# Designing a minibinder for a sigma factor-like helix-turn-helix protein

The site on this target, a sigma factor-like helix-turn-helix DNA-binding protein from Bacillaceae, mixes arginines, lysines and a glutamate with nonpolar side chains and exposed backbone. A binder has to cover the greasy surface without stranding charges or hydrogen-bonding groups away from water.

Target sequence: MNYENKMTRDDAIFYLDMIGSSRSPNQKHKIGELKPYYKILGERNSDDFRRFIRIYTEMKHLLTDKEQFILNEIYGVNKEREKLKTIGKMLNVGPERIRQIGTKAEYKIARIISEKLKDSTIENC

Starting 85-residue minibinder: GPMSENEKALYEHVAFQFDLDAKSLTVDEFRSLMRKFLAENPEVAAAAGSSSAGEDTDKVFKIVLTNEKLQEKFLTTVGEWLDKQ

Folding the sequences together gives this model.
């Protein structure tokens, strides 16, 4: 997939902010607060939800197939989001394993984006 | 009994993380898991100065709520328990 060069700096920062990453230049998320995306996952028609899903979709090629499946289900890409327990049943594992995989996948994207932002390798359009 | 501010915040955070309702994790079960967590991580109780009820108990929840590594460890404790239910 050849979408990695389409992400703007603002889009990268938006995603980092939405997952509450300490790697965001804004660093608006305080530890103990819910990640901002929790508010928009139930608001599928909102501009923020559509932007979040678009940005994630542009970056999901950085993930393994299993990681993509899990985050697609957690975020509700092209369908209503699923509960961790339900996703676990699909993969024959418990909800904690699903939570950990999703969290690690988000950290992977955050690390890669953060390194690209420092190196100025993300193209600004 | 009634929840303190930080206990309620952590309980709600856990419920959100696992997509739970009140039937999936009761307050009594949550408190039991926190006691298990503290037994396994005695440095947390020591950091709170906790040996009494009330405000000292709430400090334990605040420490877990505001420390990323401890929060993740507590979520793992809850999640492993949920996996066994």
């Amino acid at each position: 997939m050849n979408y990695e060069n389409k992400m703007t700096r603002d889009d990268a920062i938006f995603y980092l902010d939405m997952i509450g990453s300490s790697r965001s230049p804004n660093q608006k998320h305080k530890i103990g607060e819910l990640k901002p995306y929790y508010k928009i996952l139930g608001e599928r028609n909102s501009d923020d939800f559509r932007r979040f899903i678009r940005i994630y979709t542009e970056m999901k090629h950085l993930l393994t197939d299993k990681e993509q499946f899990i985050l697609n289900e957690i975020y509700g890409v092209n369908k209503e989001r699923e509960k961790l327990k339900t996703i676990g049943k699909m993969l024959n594992v418990g909800p904690e394993r699903i939570r950990q995989i999703g969290t690690k996948a988000e950290y992977k994207i955050a690390r890669i984006i953060s390194e690209k932002l420092k190196d100025s390798t993300i193209e600004n359009c | 009994g009634p929840m303190s501010e930080n206990e309620k915040a952590l309980y709600e955070h856990v419920a959100f993380q696992f997509d739970l309702d009140a039937k999936s994790l009761t307050v009594d079960e949550f408190r039991s898991l926190m006691r298990k967590f503290l037994a396994e991580n005695p440095e947390v109780a020591a950091a709170a100065g906790s040996s009494s009820a009330g405000e000292d108990t709430d400090k334990v929840f605040k420490i877990v709520l505001t420390n990323e590594k401890l929060q993740e460890k507590f979520l793992t404790t809850v999640g492993e328990w949920l996996d066994k239910q």

All structures here are computer models, and effects on binding are predicted from them, not measured. Every substitution is in the binder, and each variant is compared with the baseline, the best design so far.

## Leucine 65 to phenylalanine, aspartate 83 to proline

Binder Leu65 shares a backbone hydrogen bond with target Gly32, and binder Asp83 bonds to the target's Glu96 backbone. Introduced together, these substitutions are a large setback for predicted binding. No reliable complex emerges. Proline cannot replace the carboxylate and may distort the helix, though phenylalanine could also contribute.

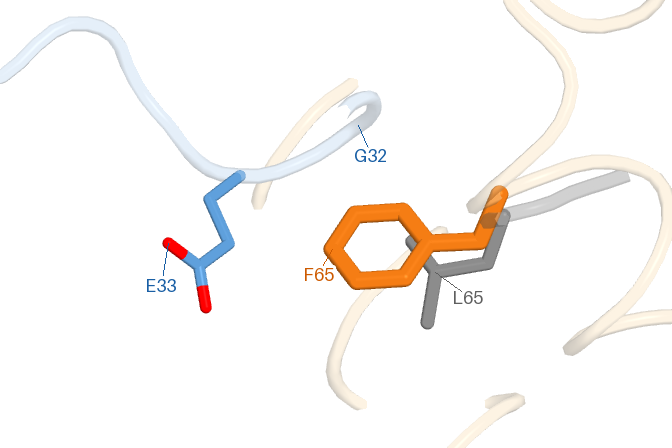
Leucine 65 to phenylalanine beside target Gly32 and Glu33, with the old side chain gray, the new orange and the target blue. These views use one predicted model apiece and draw its polar contacts as dashes; the discussion ignores those that don't recur across predictions.

## Threonine 76 to arginine, aspartate 83 to glutamate

Binder Thr76 and Asp83 both hydrogen-bond to target Glu96. For this pair, predicted binding is lower. The arginine only grazes the target, while the glutamate rests against target Gly94 and Pro95. Losing the hydrogen bonds probably matters.

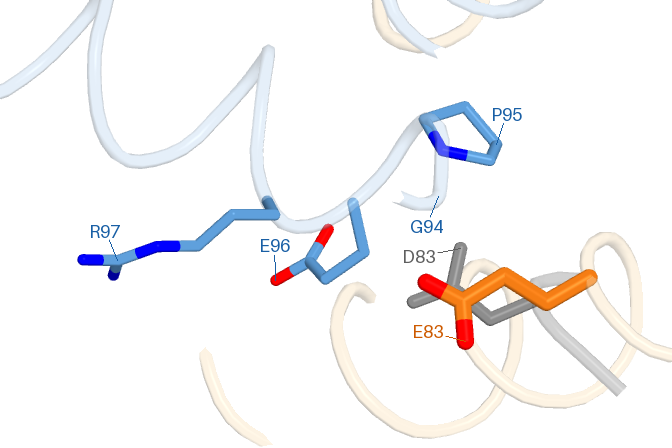
Aspartate 83 to glutamate near target Gly94, Pro95 and Glu96.

## Phenylalanine 18 to tyrosine, threonine 76 to lysine

Binder Phe18 lies against target Arg99 and Glu96, the hydrogen-bond partner of binder Thr76. Carrying tyrosine and lysine, the binder is expected to bind worse than the baseline. Tyrosine hydrogen-bonds to both target residues, but lysine makes little contact and binder Asp83 loses its packing against target Glu96. These losses may outweigh the gains.

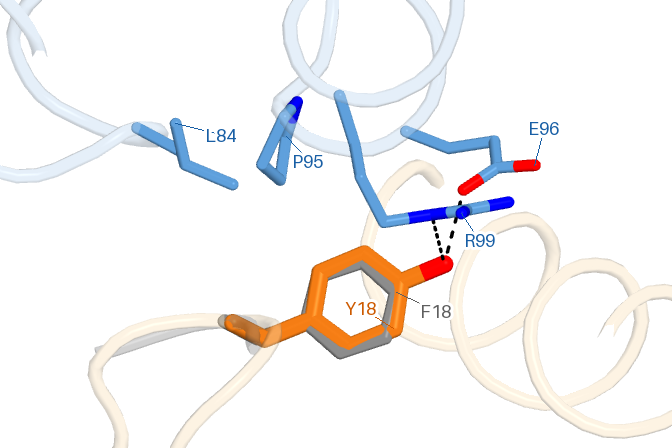
Phenylalanine 18 to tyrosine among target Pro95, Glu96 and Arg99.

## Glutamine 17 to isoleucine, glutamate 72 to serine

Binder Gln17 hydrogen-bonds to target Tyr38, and binder Glu72 forms a salt bridge with target Arg99. Consider isoleucine and serine here, which together greatly worsen predicted binding. The binder's placement becomes uncertain, plausibly because neither replacement can reproduce the original interaction.

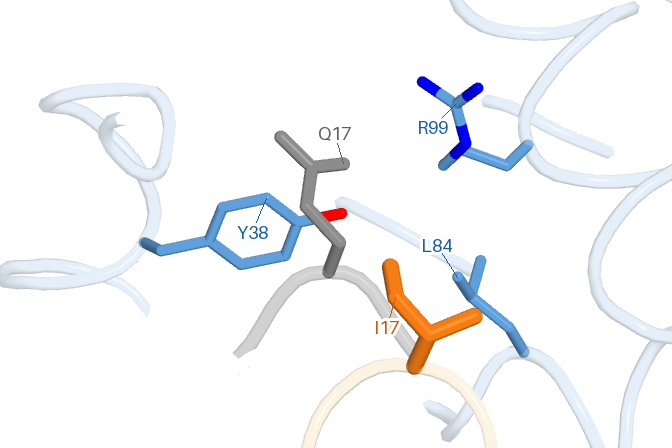
Glutamine 17 to isoleucine near target Tyr38, Leu84 and Arg99.

## Phenylalanine 18 to tyrosine, aspartate 19 to arginine

Binder Phe18 touches target Glu96 and Arg99, while the adjoining loop residue Asp19 pairs with target Arg81 and bonds to the Leu84 backbone. In this binder, the substitutions are a predicted setback. Tyrosine again adds hydrogen bonds, and binder Asp21 pairs with target Lys83. Arginine, however, loses the aspartate's salt bridge and backbone bond, making charge reversal the likelier cause.

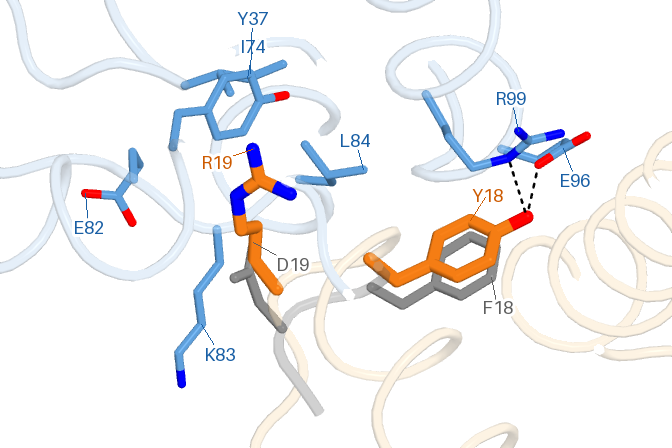
Phenylalanine 18 to tyrosine and aspartate 19 to arginine near target Lys83, Leu84, Glu96 and Arg99.

## Glutamate 72 to glycine, leucine 75 to valine

Both original residues engage target Arg99 from the binder's fifth helix. For these smaller replacements, computed binding is lower. Valine keeps its contact, but the salt bridge disappears, as does binder Leu65's backbone bond to target Gly32. Glycine may also loosen the helix.

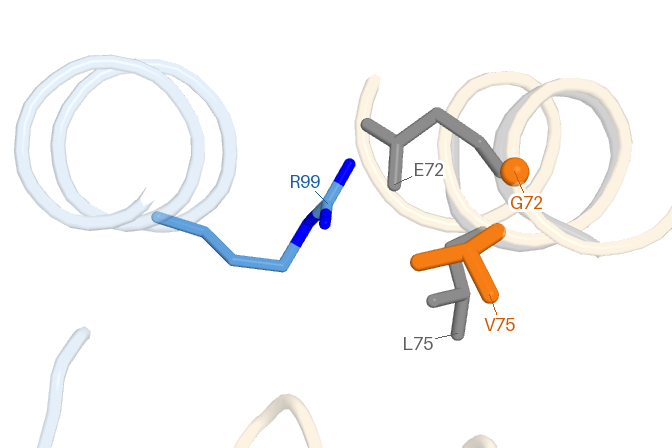
Glutamate 72 to glycine and leucine 75 to valine beside target Arg99.

## Phenylalanine 16 to glutamate, aspartate 83 to asparagine

Binder Phe16 covers target Leu34 and Tyr38, and binder Asp83 meets target Gly94 and Glu96. With both substitutions, the binder is predicted to bind far worse than the baseline. Modelling finds no dependable arrangement. Placing a charge against nonpolar surface is a plausible cause, although asparagine's share is unknown.

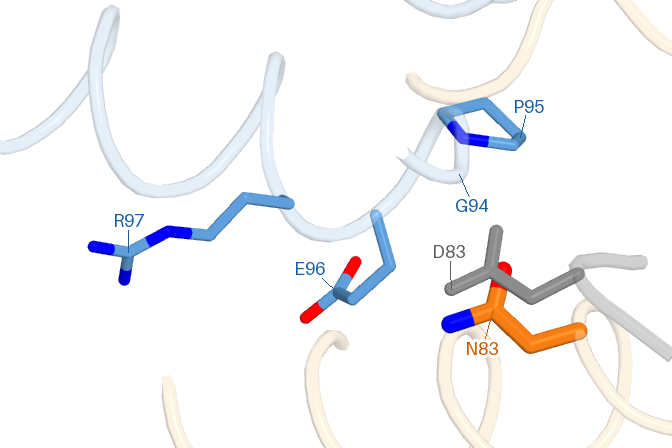
Aspartate 83 to asparagine near target Gly94, Pro95 and Glu96.

## Aspartate 19 to glutamate, glutamate 68 to isoleucine, glutamate 72 to tryptophan

These binder acids engage target Arg81, Tyr107 and Arg99, respectively. Consider replacing all three, which sharply worsens modelled binding. No convincing interface forms, perhaps because bulky hydrophobic groups now face polar partners.

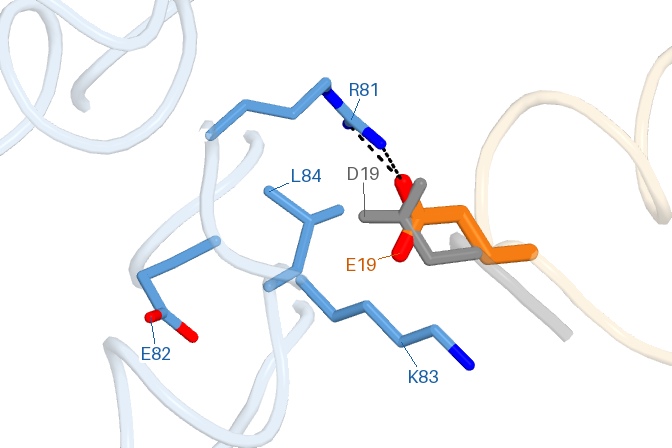
Aspartate 19 to glutamate beside target Arg81, Lys83 and Leu84.

## Glutamine 17 to aspartate, phenylalanine 18 to aspartate, glutamate 72 to tyrosine

Binder Gln17 bonds to target Tyr38, while binder Phe18 and Glu72 meet target Arg99. Introduced together, the substitutions are a major predicted setback. The docking is unreliable. Lost aromatic packing, a lost salt bridge and new acids near target Glu96 could all contribute.

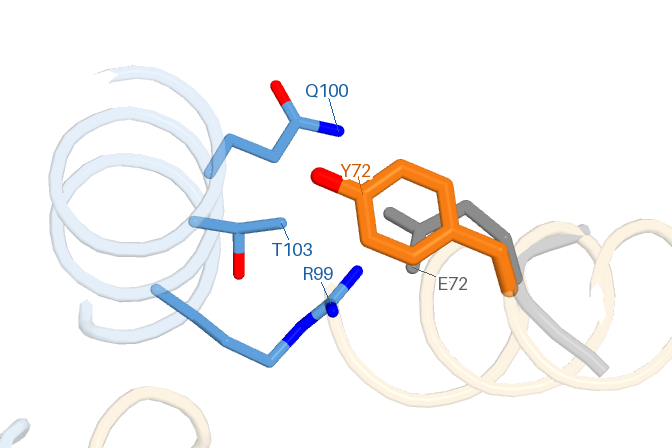
Glutamate 72 to tyrosine, laid onto the earlier design's pose, near target Arg99, Gln100 and Thr103.

## Histidine 13 to phenylalanine, glutamine 71 to phenylalanine, aspartate 83 to glutamate

The histidine touches target Leu34, the glutamine skims target Ile31 and Gly32, and the aspartate bonds to the target's Glu96 backbone. For this combination, predicted binding is higher, and it becomes the baseline.

Both new rings lie against target Lys35, with binder Phe13 also reaching target Tyr38. The glutamate keeps the backbone bond and adds contact with target Pro95. Elsewhere, binder Glu68 gains a hydrogen bond to target Ser22. Burying more nonpolar surface, including the lysine's hydrocarbon stem, may explain the gain, but no substitution earns individual credit.

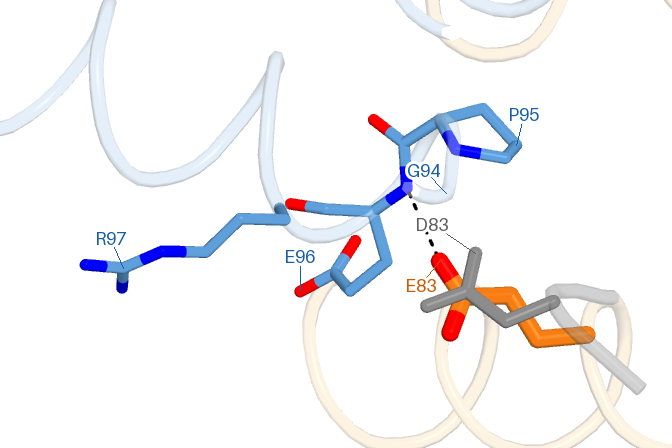
Aspartate 83 to glutamate beside target Gly94, Pro95 and Glu96.

## Glutamine 17 to tryptophan, aspartate 19 to glutamate

Binder Gln17 now rests on target Arg99, and binder Asp19 still pairs with target Arg81. Carrying these larger residues, the binder is expected to bind far worse than the baseline. It has no well-defined position. Tryptophan may crowd the site, or the longer acid may misplace its charge.

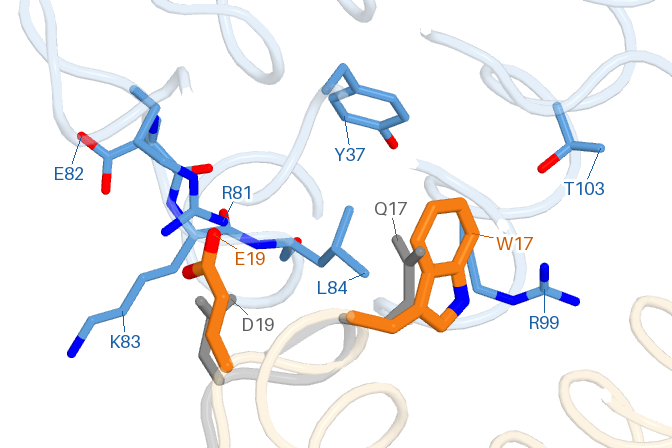
Glutamine 17 to tryptophan and aspartate 19 to glutamate, laid onto the earlier pose, near target Arg81, Lys83 and Arg99.

## Serine 51 to alanine, glutamate 68 to arginine

Binder Ser51, in a loop, has no lasting target contact, whereas binder Glu68 hydrogen-bonds to target Ser22's side chain and backbone. Consider this pair of substitutions, which tends to worsen predicted binding. Arginine stays against target Tyr107 but bonds to the target's Gly20 backbone instead, apparently a poor exchange.

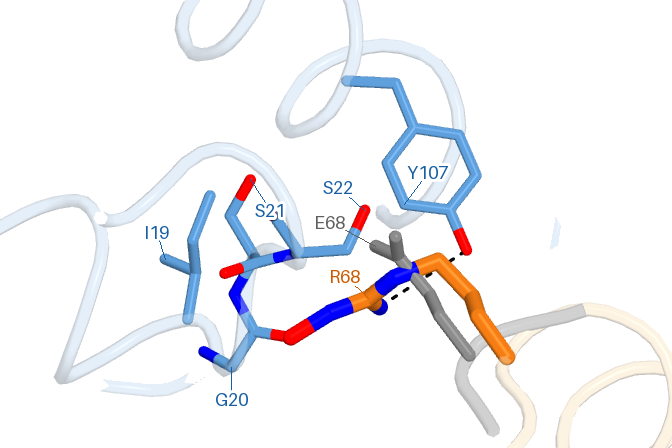
Glutamate 68 to arginine near target Gly20, Ser22 and Tyr107.

## Aspartate 19 to tyrosine, leucine 75 to histidine

The aspartate pairs with target Arg81, and the leucine leans on target Arg99. Introduced into the baseline, tyrosine and histidine are a large setback for computed binding. No trustworthy complex results, possibly because a salt bridge and nonpolar packing are disturbed together.

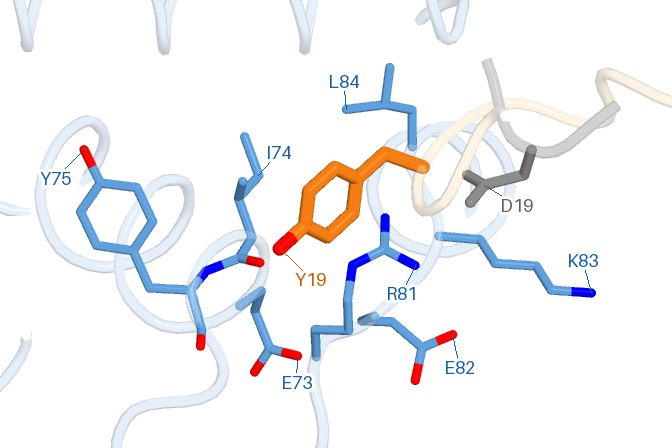
Aspartate 19 to tyrosine, laid onto the earlier pose, near target Arg81, Lys83 and Leu84.

## Asparagine 6 to phenylalanine, valine 60 to isoleucine

Neither binder Asn6, in the first helix, nor Val60, in the fourth, touches the target consistently. For this variant, predicted binding is higher, and both substitutions carry forward. Phenylalanine reaches target Ile31, probably extending the hydrophobic interface. Isoleucine gains no steady contact, so any contribution is likely indirect.

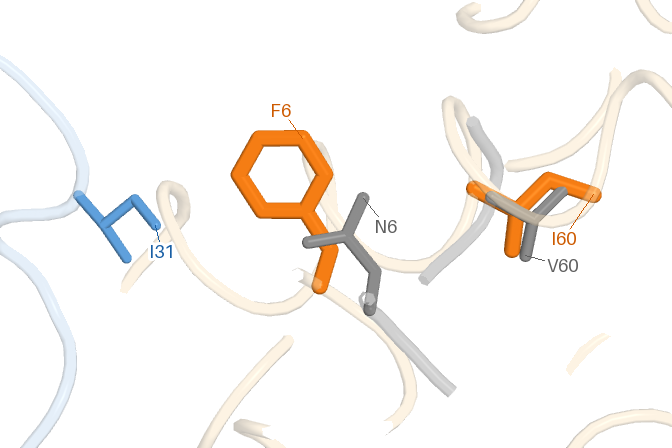
Asparagine 6 to phenylalanine and valine 60 to isoleucine, with target Ile31.

## Glutamate 68 to isoleucine, phenylalanine 71 to lysine

Binder Glu68 bonds to target Ser22, and binder Phe71 now sits against target Leu34. Carrying isoleucine and lysine, the binder is predicted to bind far worse than the baseline. Its orientation is unresolved. The likely costs are lost hydrogen bonding and a positive charge on nonpolar surface near target Lys35.

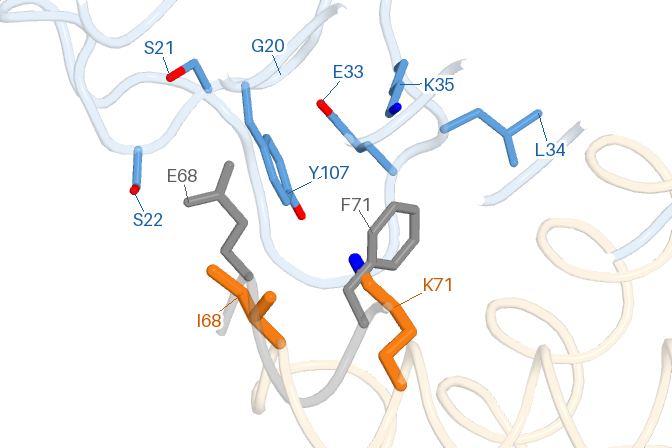
Glutamate 68 to isoleucine and phenylalanine 71 to lysine near target Ser22, Leu34, Lys35 and Tyr107.

## Serine 24 to glutamate, glutamate 83 to aspartate

Binder loop residue Ser24 lacks a steady target partner, while binder Glu83 spans target Gly94, Pro95 and Glu96. Consider these substitutions, which together tend to weaken modelled binding. The new glutamate pairs with target Lys83, and the aspartate keeps the backbone bond but packs only against target Gly94. Reduced packing may outweigh the new salt bridge, though the effects cannot be separated.

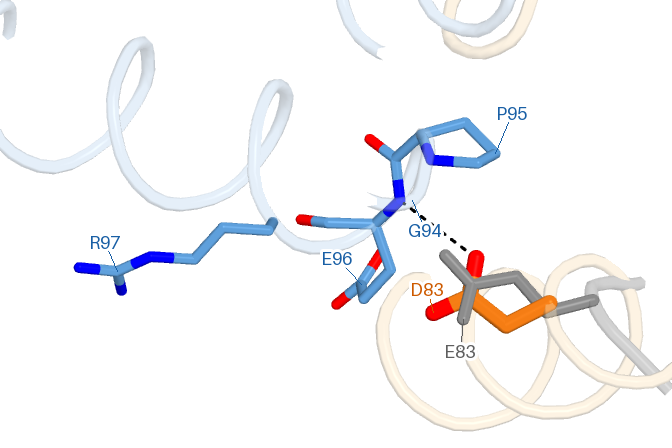
Glutamate 83 to aspartate beside target Gly94, Pro95 and Glu96.

## Glutamine 17 to methionine, alanine 22 to proline

Binder Gln17 lies against target Arg99, and binder Ala22 has no persistent target contact. Introduced together, methionine and proline are a predicted improvement, and both are kept. The contacts are unchanged and do not explain the gain. Methionine may better suit the arginine's hydrocarbon stem, or proline may stiffen its loop.

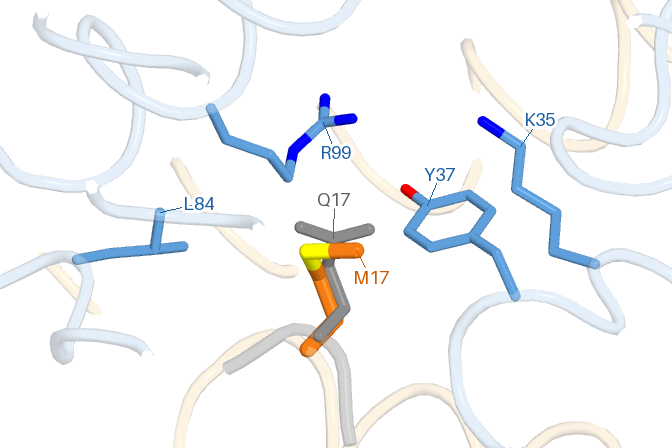
Glutamine 17 to methionine among target Lys35, Tyr37, Leu84 and Arg99.

## What the target wants from a binder

That last variant is the best overall, with predicted binding far better than the start and a confidently modelled interface. It carries Phe6, Phe13, Met17, Pro22, Ile60, Phe71 and Glu83.

Final sequence: GPMSEFEKALYEFVAFMFDLDPKSLTVDEFRSLMRKFLAENPEVAAAAGSSSAGEDTDKIFKIVLTNEKLFEKFLTTVGEWLEKQ

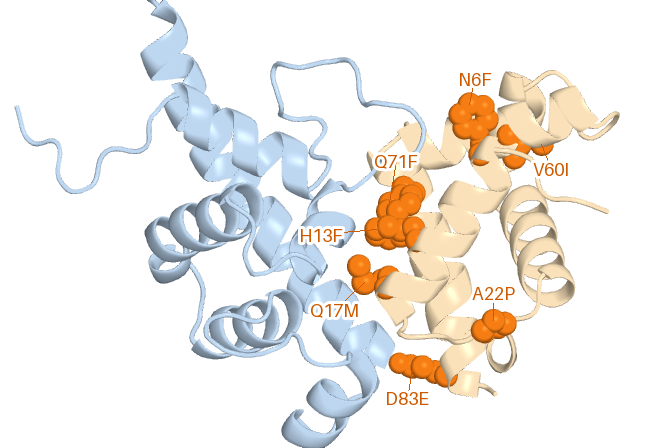
The final complex, with the target pale blue, the binder pale orange and side chains that differ from the start as orange spheres.

The predictions favor broad nonpolar coverage. Binder phenylalanines 6, 13, 16 and 71 cover target Ile31, Leu34, Lys35, Tyr38 and Leu41, while binder Met17, Phe18 and Leu75 gather around target Arg99.

They also favor well-placed polar groups: aspartate at binder position 19 for target Arg81 and the Leu84 backbone, glutamate at 68 for target Ser22, glutamate at 72 and threonine at 76 for target Arg99, and glutamate at 83 for the target's Glu96 backbone.

Predicted binding suffers in variants that remove these acids, put charges in place of the aromatic rings, lengthen binder residue 19 or make binder residue 76 basic. An added hydrogen bond or salt bridge does not reliably compensate. Because every variant combines substitutions, each positional preference remains an inference.